How does a binder cover a greasy surface that is interspersed with charged and polar groups? That is the problem posed by this helical site on the flagellar biosynthesis protein FlgN from Geoalkalibacter, where leucines, isoleucines and methionines lie among arginines, acids and amides. Every effect on binding described here, like every structure, is predicted by computation and has not been measured.

The target sequence: MTIADLPQAVEVSTRHYAEMLDALAEFDAVAAGAVAQGIVAFAEELHRRRAQVEVFDRVIAGLLPEATSDPLLVAALERRQSLMQQVQDNNRLLSEKIRGMMSVISSELTQARGGRAAMSGYRGAATGRGSIVSGNF

We start from a minibinder of 63 residues: MEKEKKILIVFLKFLKVFNKLFKKNFSKSFNDDDDDDDEEWFFGSKEESERMKKYLKIFKELG

Folding the sequences together gives this model.
């Protein structure tokens, strides 16, 4: 493995990080609350890309000290670093959304168990069932 | 609702493992002074890859 192979490794790694970022940005946490299959597909994509990028990242790390004299390569490495940061930031934001969703679900679950009799009086007596469906958006 | 909460818990754990792998690929130039947890960073690829596969299997079972 030589410095001549480094630009290709950086480009491939950058492409994988860009795709991970797109997946994170497109993932709709609201849809995730209703659809386990969407979560599975998303997690499988992230896992696949992480495994693929690891090989190239090891090459990059091993050659990085030798790369600092080429301005074009330095710029490519900086772009890769920025995408890596954005992936981490979006992962953190998604994790925060998931925690918020779990808090709401926990509150609704407690309310449904303890308040089903009260909820029936509150909703079952007054509602057409269509109102409950439309309230989920 | 309880099934949905279980799925989200496992997914959150998956995201934590996924993000740890990126921190290893970042330079840890920050002085965090943690004395106990540095070993997880050295074991990163194999052990964390197995955890991610385990979580994916759980997702498929719950979905």
């Amino acid at each position: 493995m030589t410095i001549a192979d480094l630009p290709q490794a950086v480009e491939v790694s950058t492409r994988h990080y860009a795709e991970m970022l797109d997946a994170l940005a497109e993932f709709d946490a609201v849809a995730a609350g209703a659809v386990a299959q969407g979560i599975v597909a998303f997690a499988e994509e992230l896992h696949r890309r992480r495994a693929q990028v690891e090989v190239f990242d090891r090459v990059i790390a091993g050659l990085l000290p030798e790369a600092t004299s080429d301005p074009l390569l330095v710029a490519a490495l900086e772009r890769r670093q920025s995408l890596m940061q954005q992936v981490q930031d979006n992962n953190r934001l998604l994790s925060e959304k998931i925690r918020g969703m779990m808090s709401v679900i926990s509150s609704e679950l407690t309310q449904a168990r303890g308040g089903r009799a009260a909820m029936s009086g509150y909703r079952g007596a007054a509602t057409g069932r269509g109102s409950i469906v439309s309230g989920n958006f | 609702m309880e099934k949905e909460k279980k799925i989200l818990i496992v997914f959150l754990k998956f995201l934590k493992v996924f993000n740890k792998l990126f921190k290893k690929n970042f330079s840890k130039s920050f002085n965090d002074d943690d004395d106990d947890d540095d070993e997880e960073w050295f074991f990163g690829s194999k052990e964390e890859s197995e955890r991610m596969k385990k979580y994916l299997k759980i997702f498929k079972e719950l979905g």

The binder's first helix makes most of the contacts, while its second lies along the target stretch from Ile39 to Glu54. Each mutant is made from, and compared with, the best design so far, which we call the parent. Substitutions always refer to the binder.

## Positions 22 and 52

Problem: What happens when we make Phe22→Lys in the first helix and Met52→Ile in the second?

Solution: Predicted affinity falls, and we keep the parent. There, Phe22 rests against target Tyr17, Met20, Val87 and Gln88, and Met52 against target His47 and Arg50. The mutant cannot be placed reliably. A charge probably suits the largely nonpolar patch around position 22 poorly, though the branched isoleucine may also contribute.

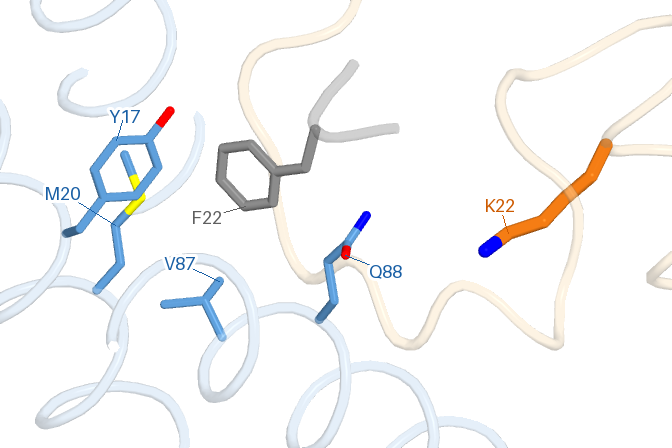
Phe22→Lys overlaid on the parent's pose near target Tyr17, Met20, Val87 and Gln88, with the old side chain gray, the new one orange and target residues blue. In every panel, a dashed line is a polar contact in that particular model; only those that persist from model to model count as bonds in the text.

## Positions 12 and 53

Problem: How does the binder fare with two new amides, Leu12→Gln in the first helix and Lys53→Asn in the second?

Solution: It is predicted to bind more weakly, so neither is kept. Leu12 nestles among target Ser95, Ile98, Arg99 and Met102, whereas Lys53 only grazes target His47. With no dependable structure for the mutant, we can only infer that losing leucine's hydrophobic surface is the greater cost.

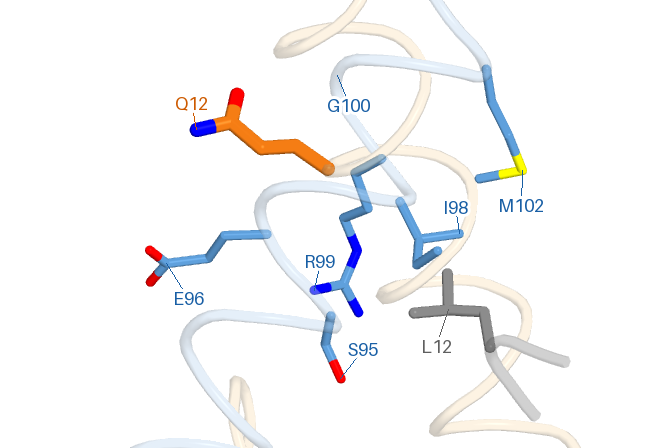
Leu12→Gln superimposed on the parent's pose, beside target Ser95, Ile98, Arg99 and Met102.

## Positions 21 and 22

Problem: Suppose the aromatic ring moves one place along the first helix, through Leu21→Tyr and Phe22→Leu. What do you expect?

Solution: Predicted affinity rises, and this mutant becomes the parent. Leu21 touches only target Arg50, but Tyr21 also reaches target Val53 and Glu54 and hydrogen-bonds to Asp57. Leu22 retains target Tyr17, Val87 and Gln88 while giving up Met20. Tyrosine plausibly suits its mixed surroundings by offering both a ring and a hydroxyl, but we cannot divide the credit between the substitutions.

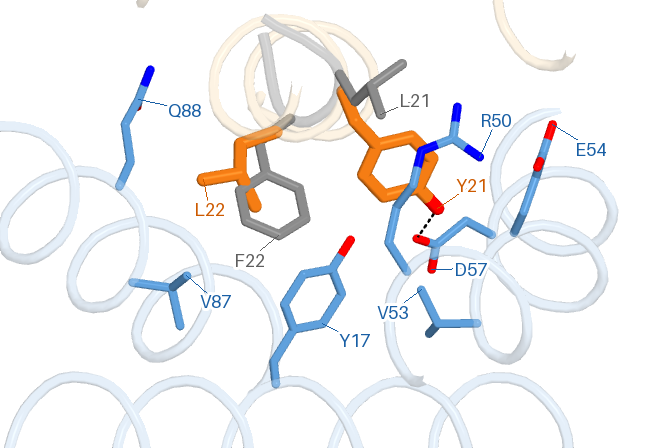
Leu21→Tyr and Phe22→Leu with target Tyr17, Arg50, Val53, Glu54, Asp57, Val87 and Gln88.

## Positions 22 and 49

Problem: What follows from Leu22→His, paired with Ser49→Thr in the second helix?

Solution: The pair is predicted to weaken binding and is dropped. His22 keeps target Tyr17 but loses leucine's contacts with target Val87 and Gln88. Residue 49 merely brushes target His47 and Arg50 in either form. The likelier cause is therefore the polar imidazole, a poor replacement for hydrocarbon beside a valine.

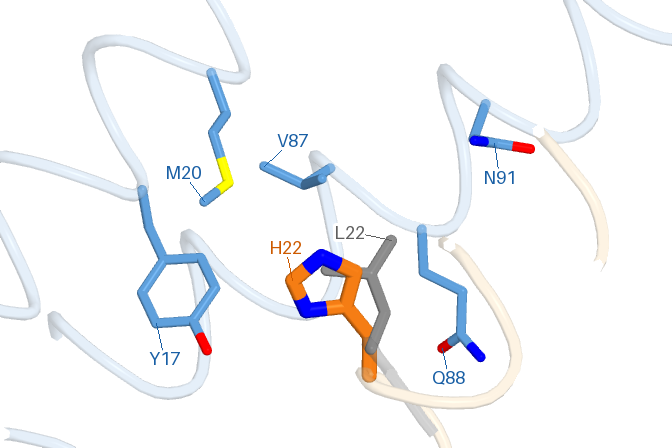
Leu22→His among target Tyr17, Met20, Val87, Gln88 and Asn91.

## Positions 9 and 56

Problem: Take Ile9→Met in the first helix and Leu56→Trp in the second. Which way does the prediction move?

Solution: Toward weaker predicted binding, so the parent stays. Its Ile9 touches target Met102, and its Leu56 lies against target Ala43, Glu44 and His47. Tryptophan may be too bulky for that space, although the mutant yields no trustworthy arrangement in which to check.

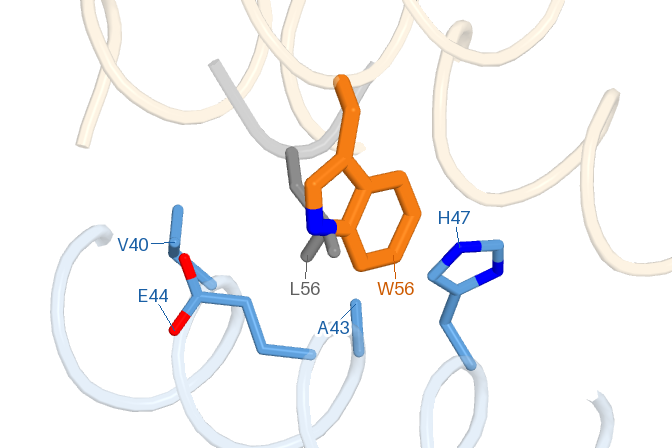
Leu56→Trp beside target Val40, Ala43, Glu44 and His47.

## Positions 18 and 22

Problem: Phe18→Tyr adds a hydroxyl, and Leu22→Ala shortens a side chain one turn away. What is their joint effect?

Solution: Predicted affinity falls sharply, and both are discarded. Phe18 sits among target Met20, Leu46, Arg50 and Val87, and Leu22 shares that valine. The mutant's placement is uncertain. Burying a hydroxyl could be costly, and alanine could leave a gap in the same patch.

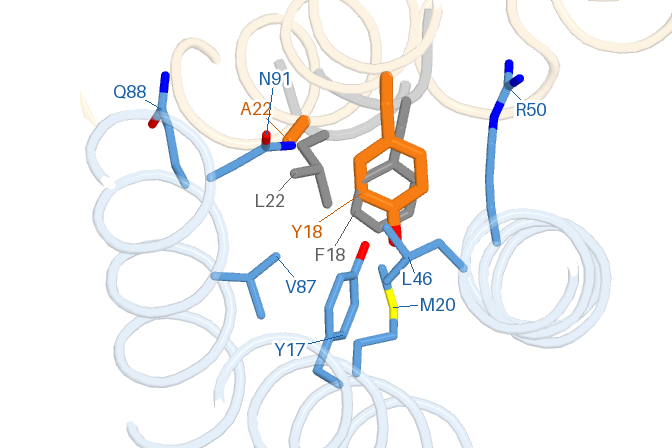
Phe18→Tyr and Leu22→Ala with target Tyr17, Met20, Leu46, Arg50, Val87 and Gln88.

## Positions 22 and 60

Problem: What if the first helix gains a charge through Leu22→Glu while the second loses one through Lys60→Tyr?

Solution: This mutant is predicted to bind far more weakly, and we set it aside. No convincing complex emerges, so we reason from the parent. Glutamate would bring a carboxylate to leucine's place beside target Tyr17 and Val87, while tyrosine cannot reproduce the salt bridge from Lys60 to target Glu44. Either change could matter.

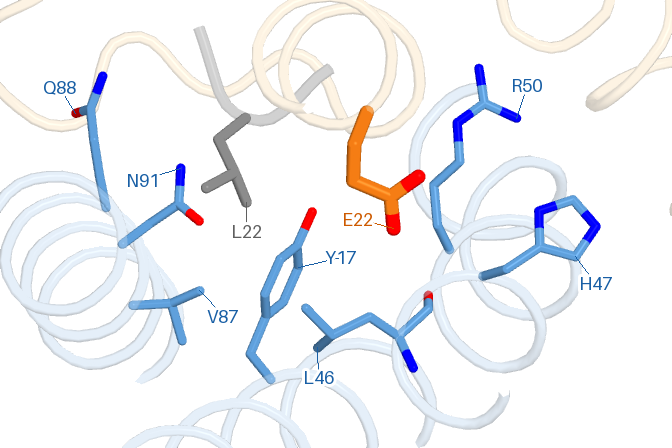
Leu22→Glu laid onto the parent's pose, with target Tyr17, Arg50, Val87 and Gln88.

## Positions 1 and 14

Problem: Consider Met1→Asn at the amino terminus and Phe14→Tyr in the first helix. How do they compare with the parent?

Solution: They are predicted to diminish binding and are not retained. Asn1 scarcely reaches target Ile105 and Leu109, which Met1 covers. Tyr14 keeps target Leu46 and His47 and gains hydrogen bonds to that histidine, but loses phenylalanine's contact with target Ala43. New hydrogen bonds replace bonds to water, so they may not repay the lost nonpolar contact.

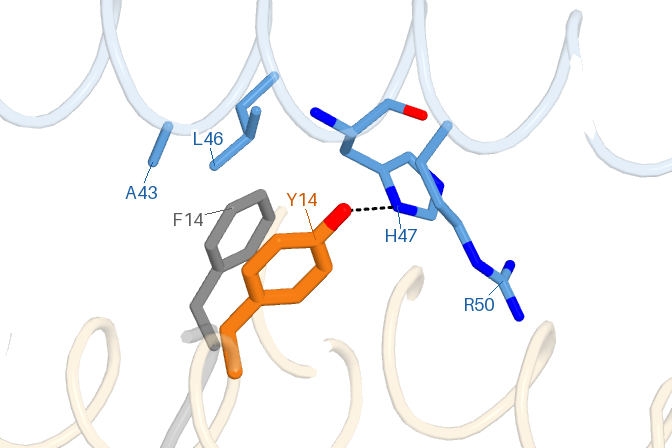
Phe14→Tyr next to target Ala43, Leu46, His47 and Arg50.

## Positions 11 and 15

Problem: What do Phe11→Asp and Leu15→Met do in the middle of the first helix?

Solution: They are predicted to weaken binding greatly, and the parent stands. Phe11 is surrounded by target Phe27, Ile39, Phe42, Leu94 and Ile98, and Leu15 meets target Asn91, Leu94 and Ser95. The mutant has no well-defined binding position. Stripping water from aspartate to enter so oily a pocket is probably the main penalty, though methionine's share is unknown.

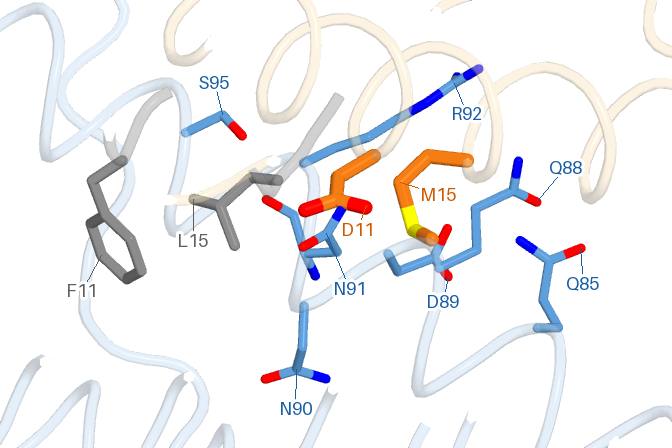
Phe11→Asp and Leu15→Met overlaid on the parent's pose, with target Gln85, Gln88, Asn91 and Ser95.

## Positions 14 and 33

Problem: How does the design respond to Phe14→His, together with Asp33→Ala in the connecting loop?

Solution: Predicted affinity drops steeply, so we keep neither. Asp33 has no lasting contact with the target, whereas Phe14 lies against the target helix bearing Ala43 and Leu46. The mutant's contacts cannot be assigned with confidence. Taken with the tyrosine mutant, this suggests that position 14 prefers a nonpolar ring, although neither test isolates it.

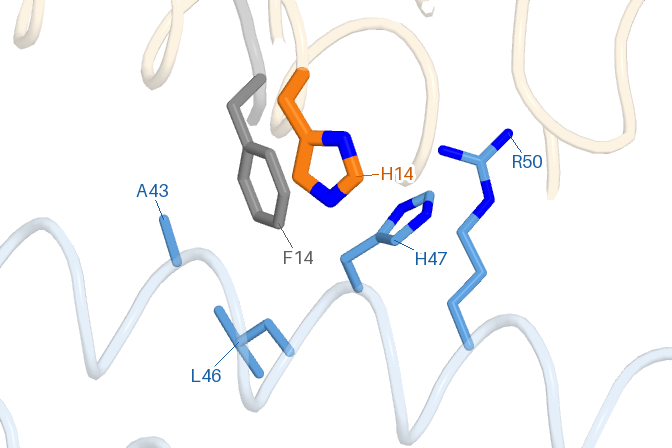
Phe14→His facing target Ala43, Leu46, His47 and Arg50.

## Positions 15 and 26

Problem: What would you predict for Leu15→Glu and Phe26→Tyr, both in the first helix?

Solution: Much weaker binding is predicted, and the parent is unchanged. Leu15 contacts target Asn91, Leu94 and Ser95, while Phe26 leans on target Met84, Gln85 and Gln88. We lack a reliable model of the new complex, but a charge beside target Leu94 seems more disruptive than a hydroxyl near two glutamines.

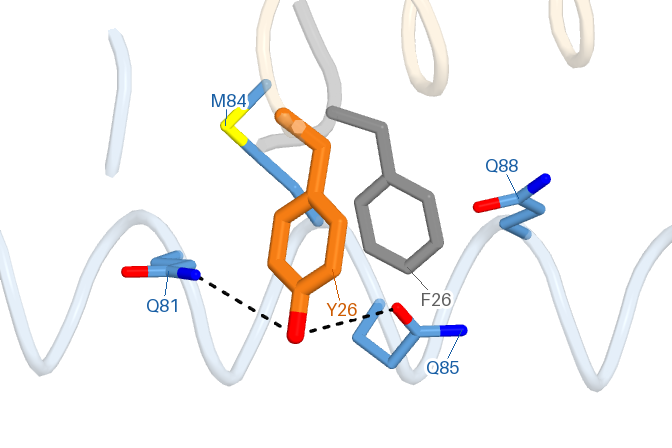
Phe26→Tyr alongside target Gln81, Met84, Gln85 and Gln88.

## Positions 4 and 56

Problem: Where do Glu4→Tyr in the first helix and Leu56→Pro in the second leave us?

Solution: Predicted affinity falls, and we stay with the parent. Glu4 hardly meets target Ile105, whereas Tyr4 spreads over target Ala36, Ile39, Met101 and Ile105. Pro56, however, keeps only target His47, losing Ala43 and Glu44, and binder Phe11 loses target Phe27 and Ile39. Proline may distort its helix, or tyrosine may displace its neighbours. Contacts gained in one place can accompany losses in another.

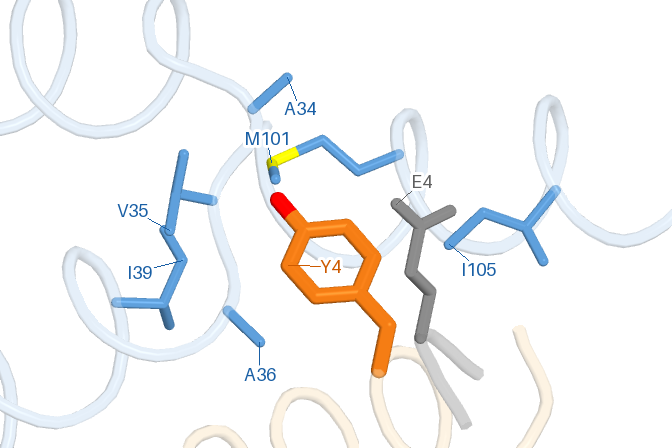
Glu4→Tyr near target Ala36, Ile39, Met101 and Ile105.

## Positions 11 and 24

Problem: Phe11→Leu and Lys24→Arg both alter the first helix. What is the result?

Solution: The mutant is predicted to bind more tightly and becomes the parent. Leu11 holds target Phe27, Ile39 and Ile98 but releases Phe42 and Leu94, and binder Leu15 now reaches target Phe42. Lys24 has no steady partner, while Arg24 approaches the like charge of target Arg50, which gains a hydrogen bond from binder Ser45. These contacts do not clearly explain the gain. Perhaps a smaller hydrophobic residue lets the helix settle differently.

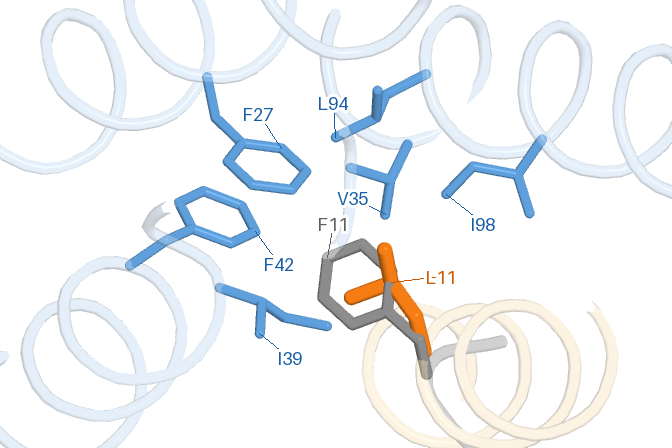
Phe11→Leu amid target Phe27, Ile39, Phe42, Leu94 and Ile98.

## Positions 9 and 52

Problem: What comes of Ile9→Tyr and Met52→Leu, one in each helix?

Solution: Together they are predicted to diminish binding, and neither goes forward. Residue 9 still touches target Met102, and residue 52 still touches target His47 and Arg50, so the direct contacts explain little. Binder Ser45 does lose its hydrogen bonds to target Arg50, hinting that flexible methionine accommodates this region better than branched leucine.

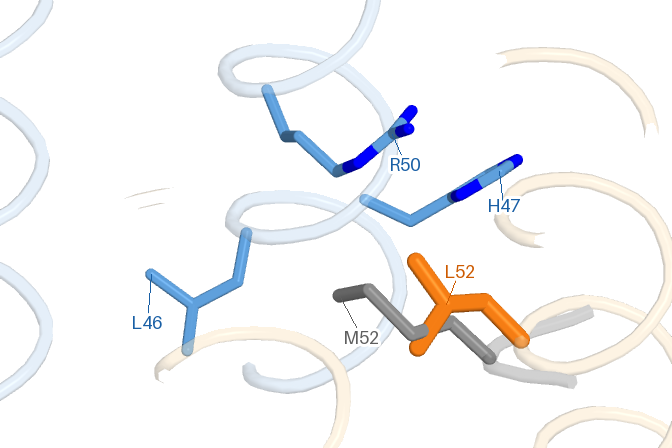
Met52→Leu beside target Leu46, His47 and Arg50.

## Positions 12 and 48

Problem: How does Leu12→Gln behave in this parent when joined by Glu48→Pro in the second helix?

Solution: Predicted affinity falls a long way, and the pair is rejected. Gln12 hydrogen-bonds to the backbone of target Ser95 but surrenders leucine's packing against that residue and target Ile98, Arg99 and Met102. Pro48 loses glutamate's salt bridge to target Arg50. Both losses probably count, and both Gln12 mutants point toward a hydrophobic preference at position 12.

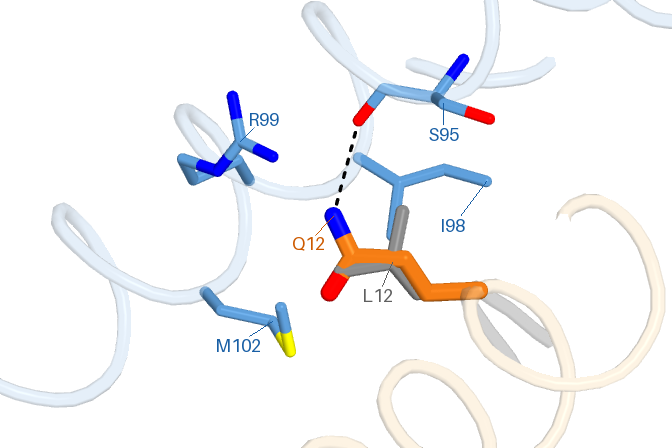
Leu12→Gln with target Ser95, Ile98, Arg99 and Met102.

## Positions 5 and 52

Problem: Suppose the first helix gains a methionine, Lys5→Met, and the second loses one, Met52→Gln. What then?

Solution: The exchange is predicted to weaken binding, so the parent remains. Met5 lies against target Met102, Ile105 and Ser106 but lacks lysine's hydrogen bond to that serine. Gln52 gains a hydrogen bond to target His47 while losing contact with target Arg50. Apparently the new interactions are worth less than the old, though either position could be responsible.

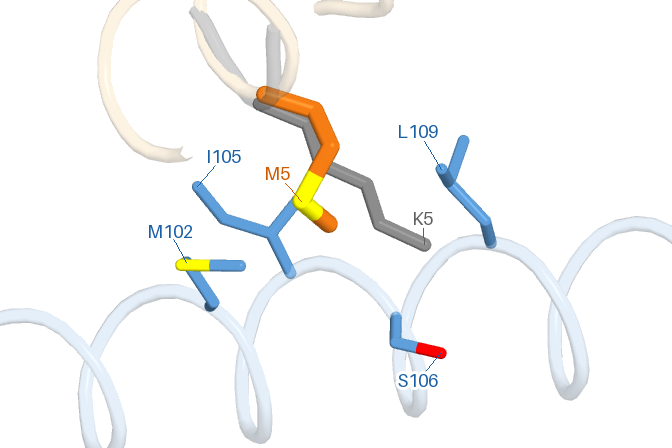
Lys5→Met near target Met102, Ile105, Ser106 and Leu109.

## Positions 21 and 59

Problem: What happens when each helix trades a ring for isoleucine, through Tyr21→Ile and Phe59→Ile?

Solution: Predicted affinity is about the same, and we retain the parent. Ile21 keeps only target Arg50, losing Val53, Glu54 and the hydrogen bond to Asp57. Residue 59 shifts from target Ile39 and Ala43 to Val40. Meanwhile binder Ile7 reaches target Ile39, and binder Phe14 reaches target His47. Gains may offset losses, or neither ring may be essential.

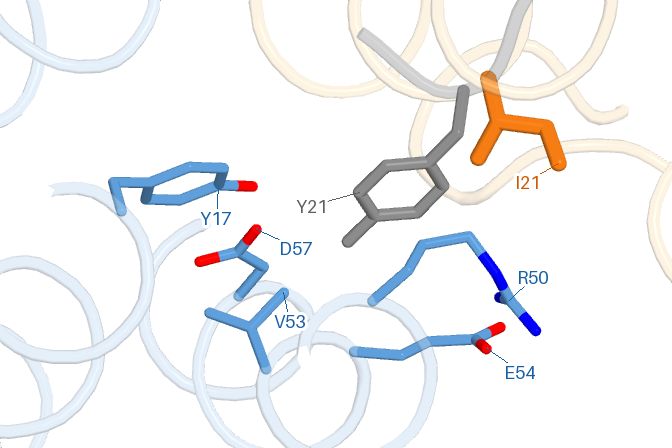
Tyr21→Ile with target Arg50, Val53, Glu54 and Asp57.

## Positions 59 and 63

Problem: What do you expect from Phe59→Met in the second helix and Gly63→Ala at the carboxyl terminus?

Solution: The pair is predicted to boost binding, and we carry both forward. Phe59 presses on target Ile39 and Ala43, whereas Met59 only skims them and Val40. Ala63 meets target Ala36, where glycine has no stable contact. Binder Ile7, Phe14 and Phe18 also gain target Ile39, His47 and Asn91, respectively. The added methyl may help, or removing the ring may let the helices sit closer.

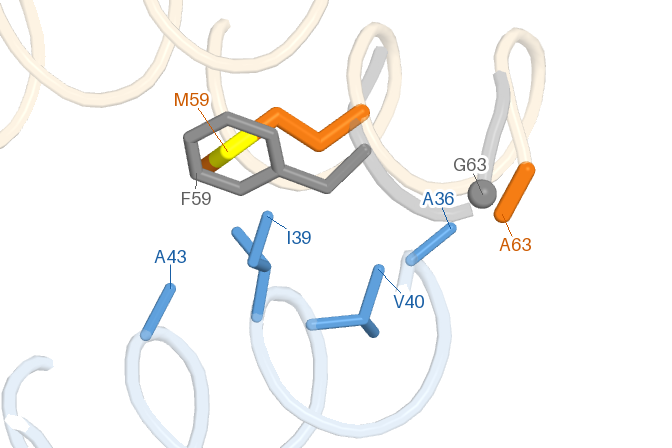
Phe59→Met and Gly63→Ala beside target Ala36, Ile39, Val40 and Ala43.

## What this target wants

The best design combines Phe11→Leu, Leu21→Tyr, Phe22→Leu, Lys24→Arg, Phe59→Met and Gly63→Ala. It is predicted to bind far more tightly than the starting design, and its interface is modelled with confidence.

Its sequence: MEKEKKILIVLLKFLKVFNKYLKRNFSKSFNDDDDDDDEEWFFGSKEESERMKKYLKIMKELA

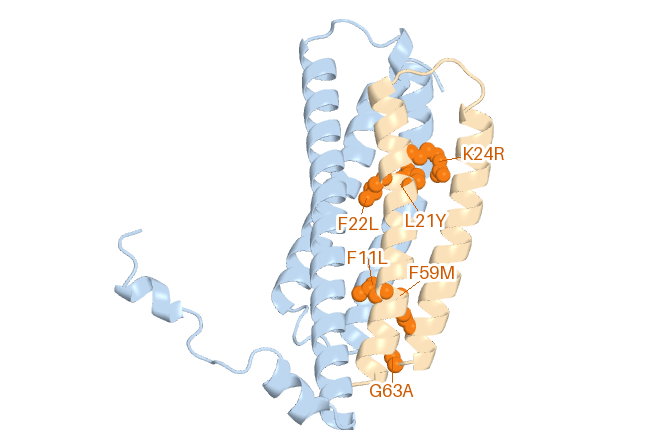
The whole final complex, with the target pale blue, the binder pale orange and the side chains that differ from the start as orange spheres.

Because the substitutions come in pairs, preferences at single positions remain inferences. Above all, the predictions favor a continuous nonpolar face on the binder's first helix. Leu11 and Leu12 flank target Ile98, Phe14 and Phe18 share target Leu46, Leu15 covers target Leu94, and Leu22 meets target Val87. Bigger is not necessarily better here, since the improved designs carry leucine in place of phenylalanine at 11 and 22.

Around that face, the favored design pairs polar groups: binder Lys5 with target Ser106, binder Glu48 with target Arg50, and binder Lys60 with target Glu44. Binder Tyr21 bonds to target Asp57 but appears replaceable. Along the second helix and its tail, the predictions favor Met52, Leu56, and Met59 together with Ala63.

They disfavor charged or polar side chains on the nonpolar face, proline at contact positions in the second helix, and hydrogen bonds bought at the expense of hydrophobic packing.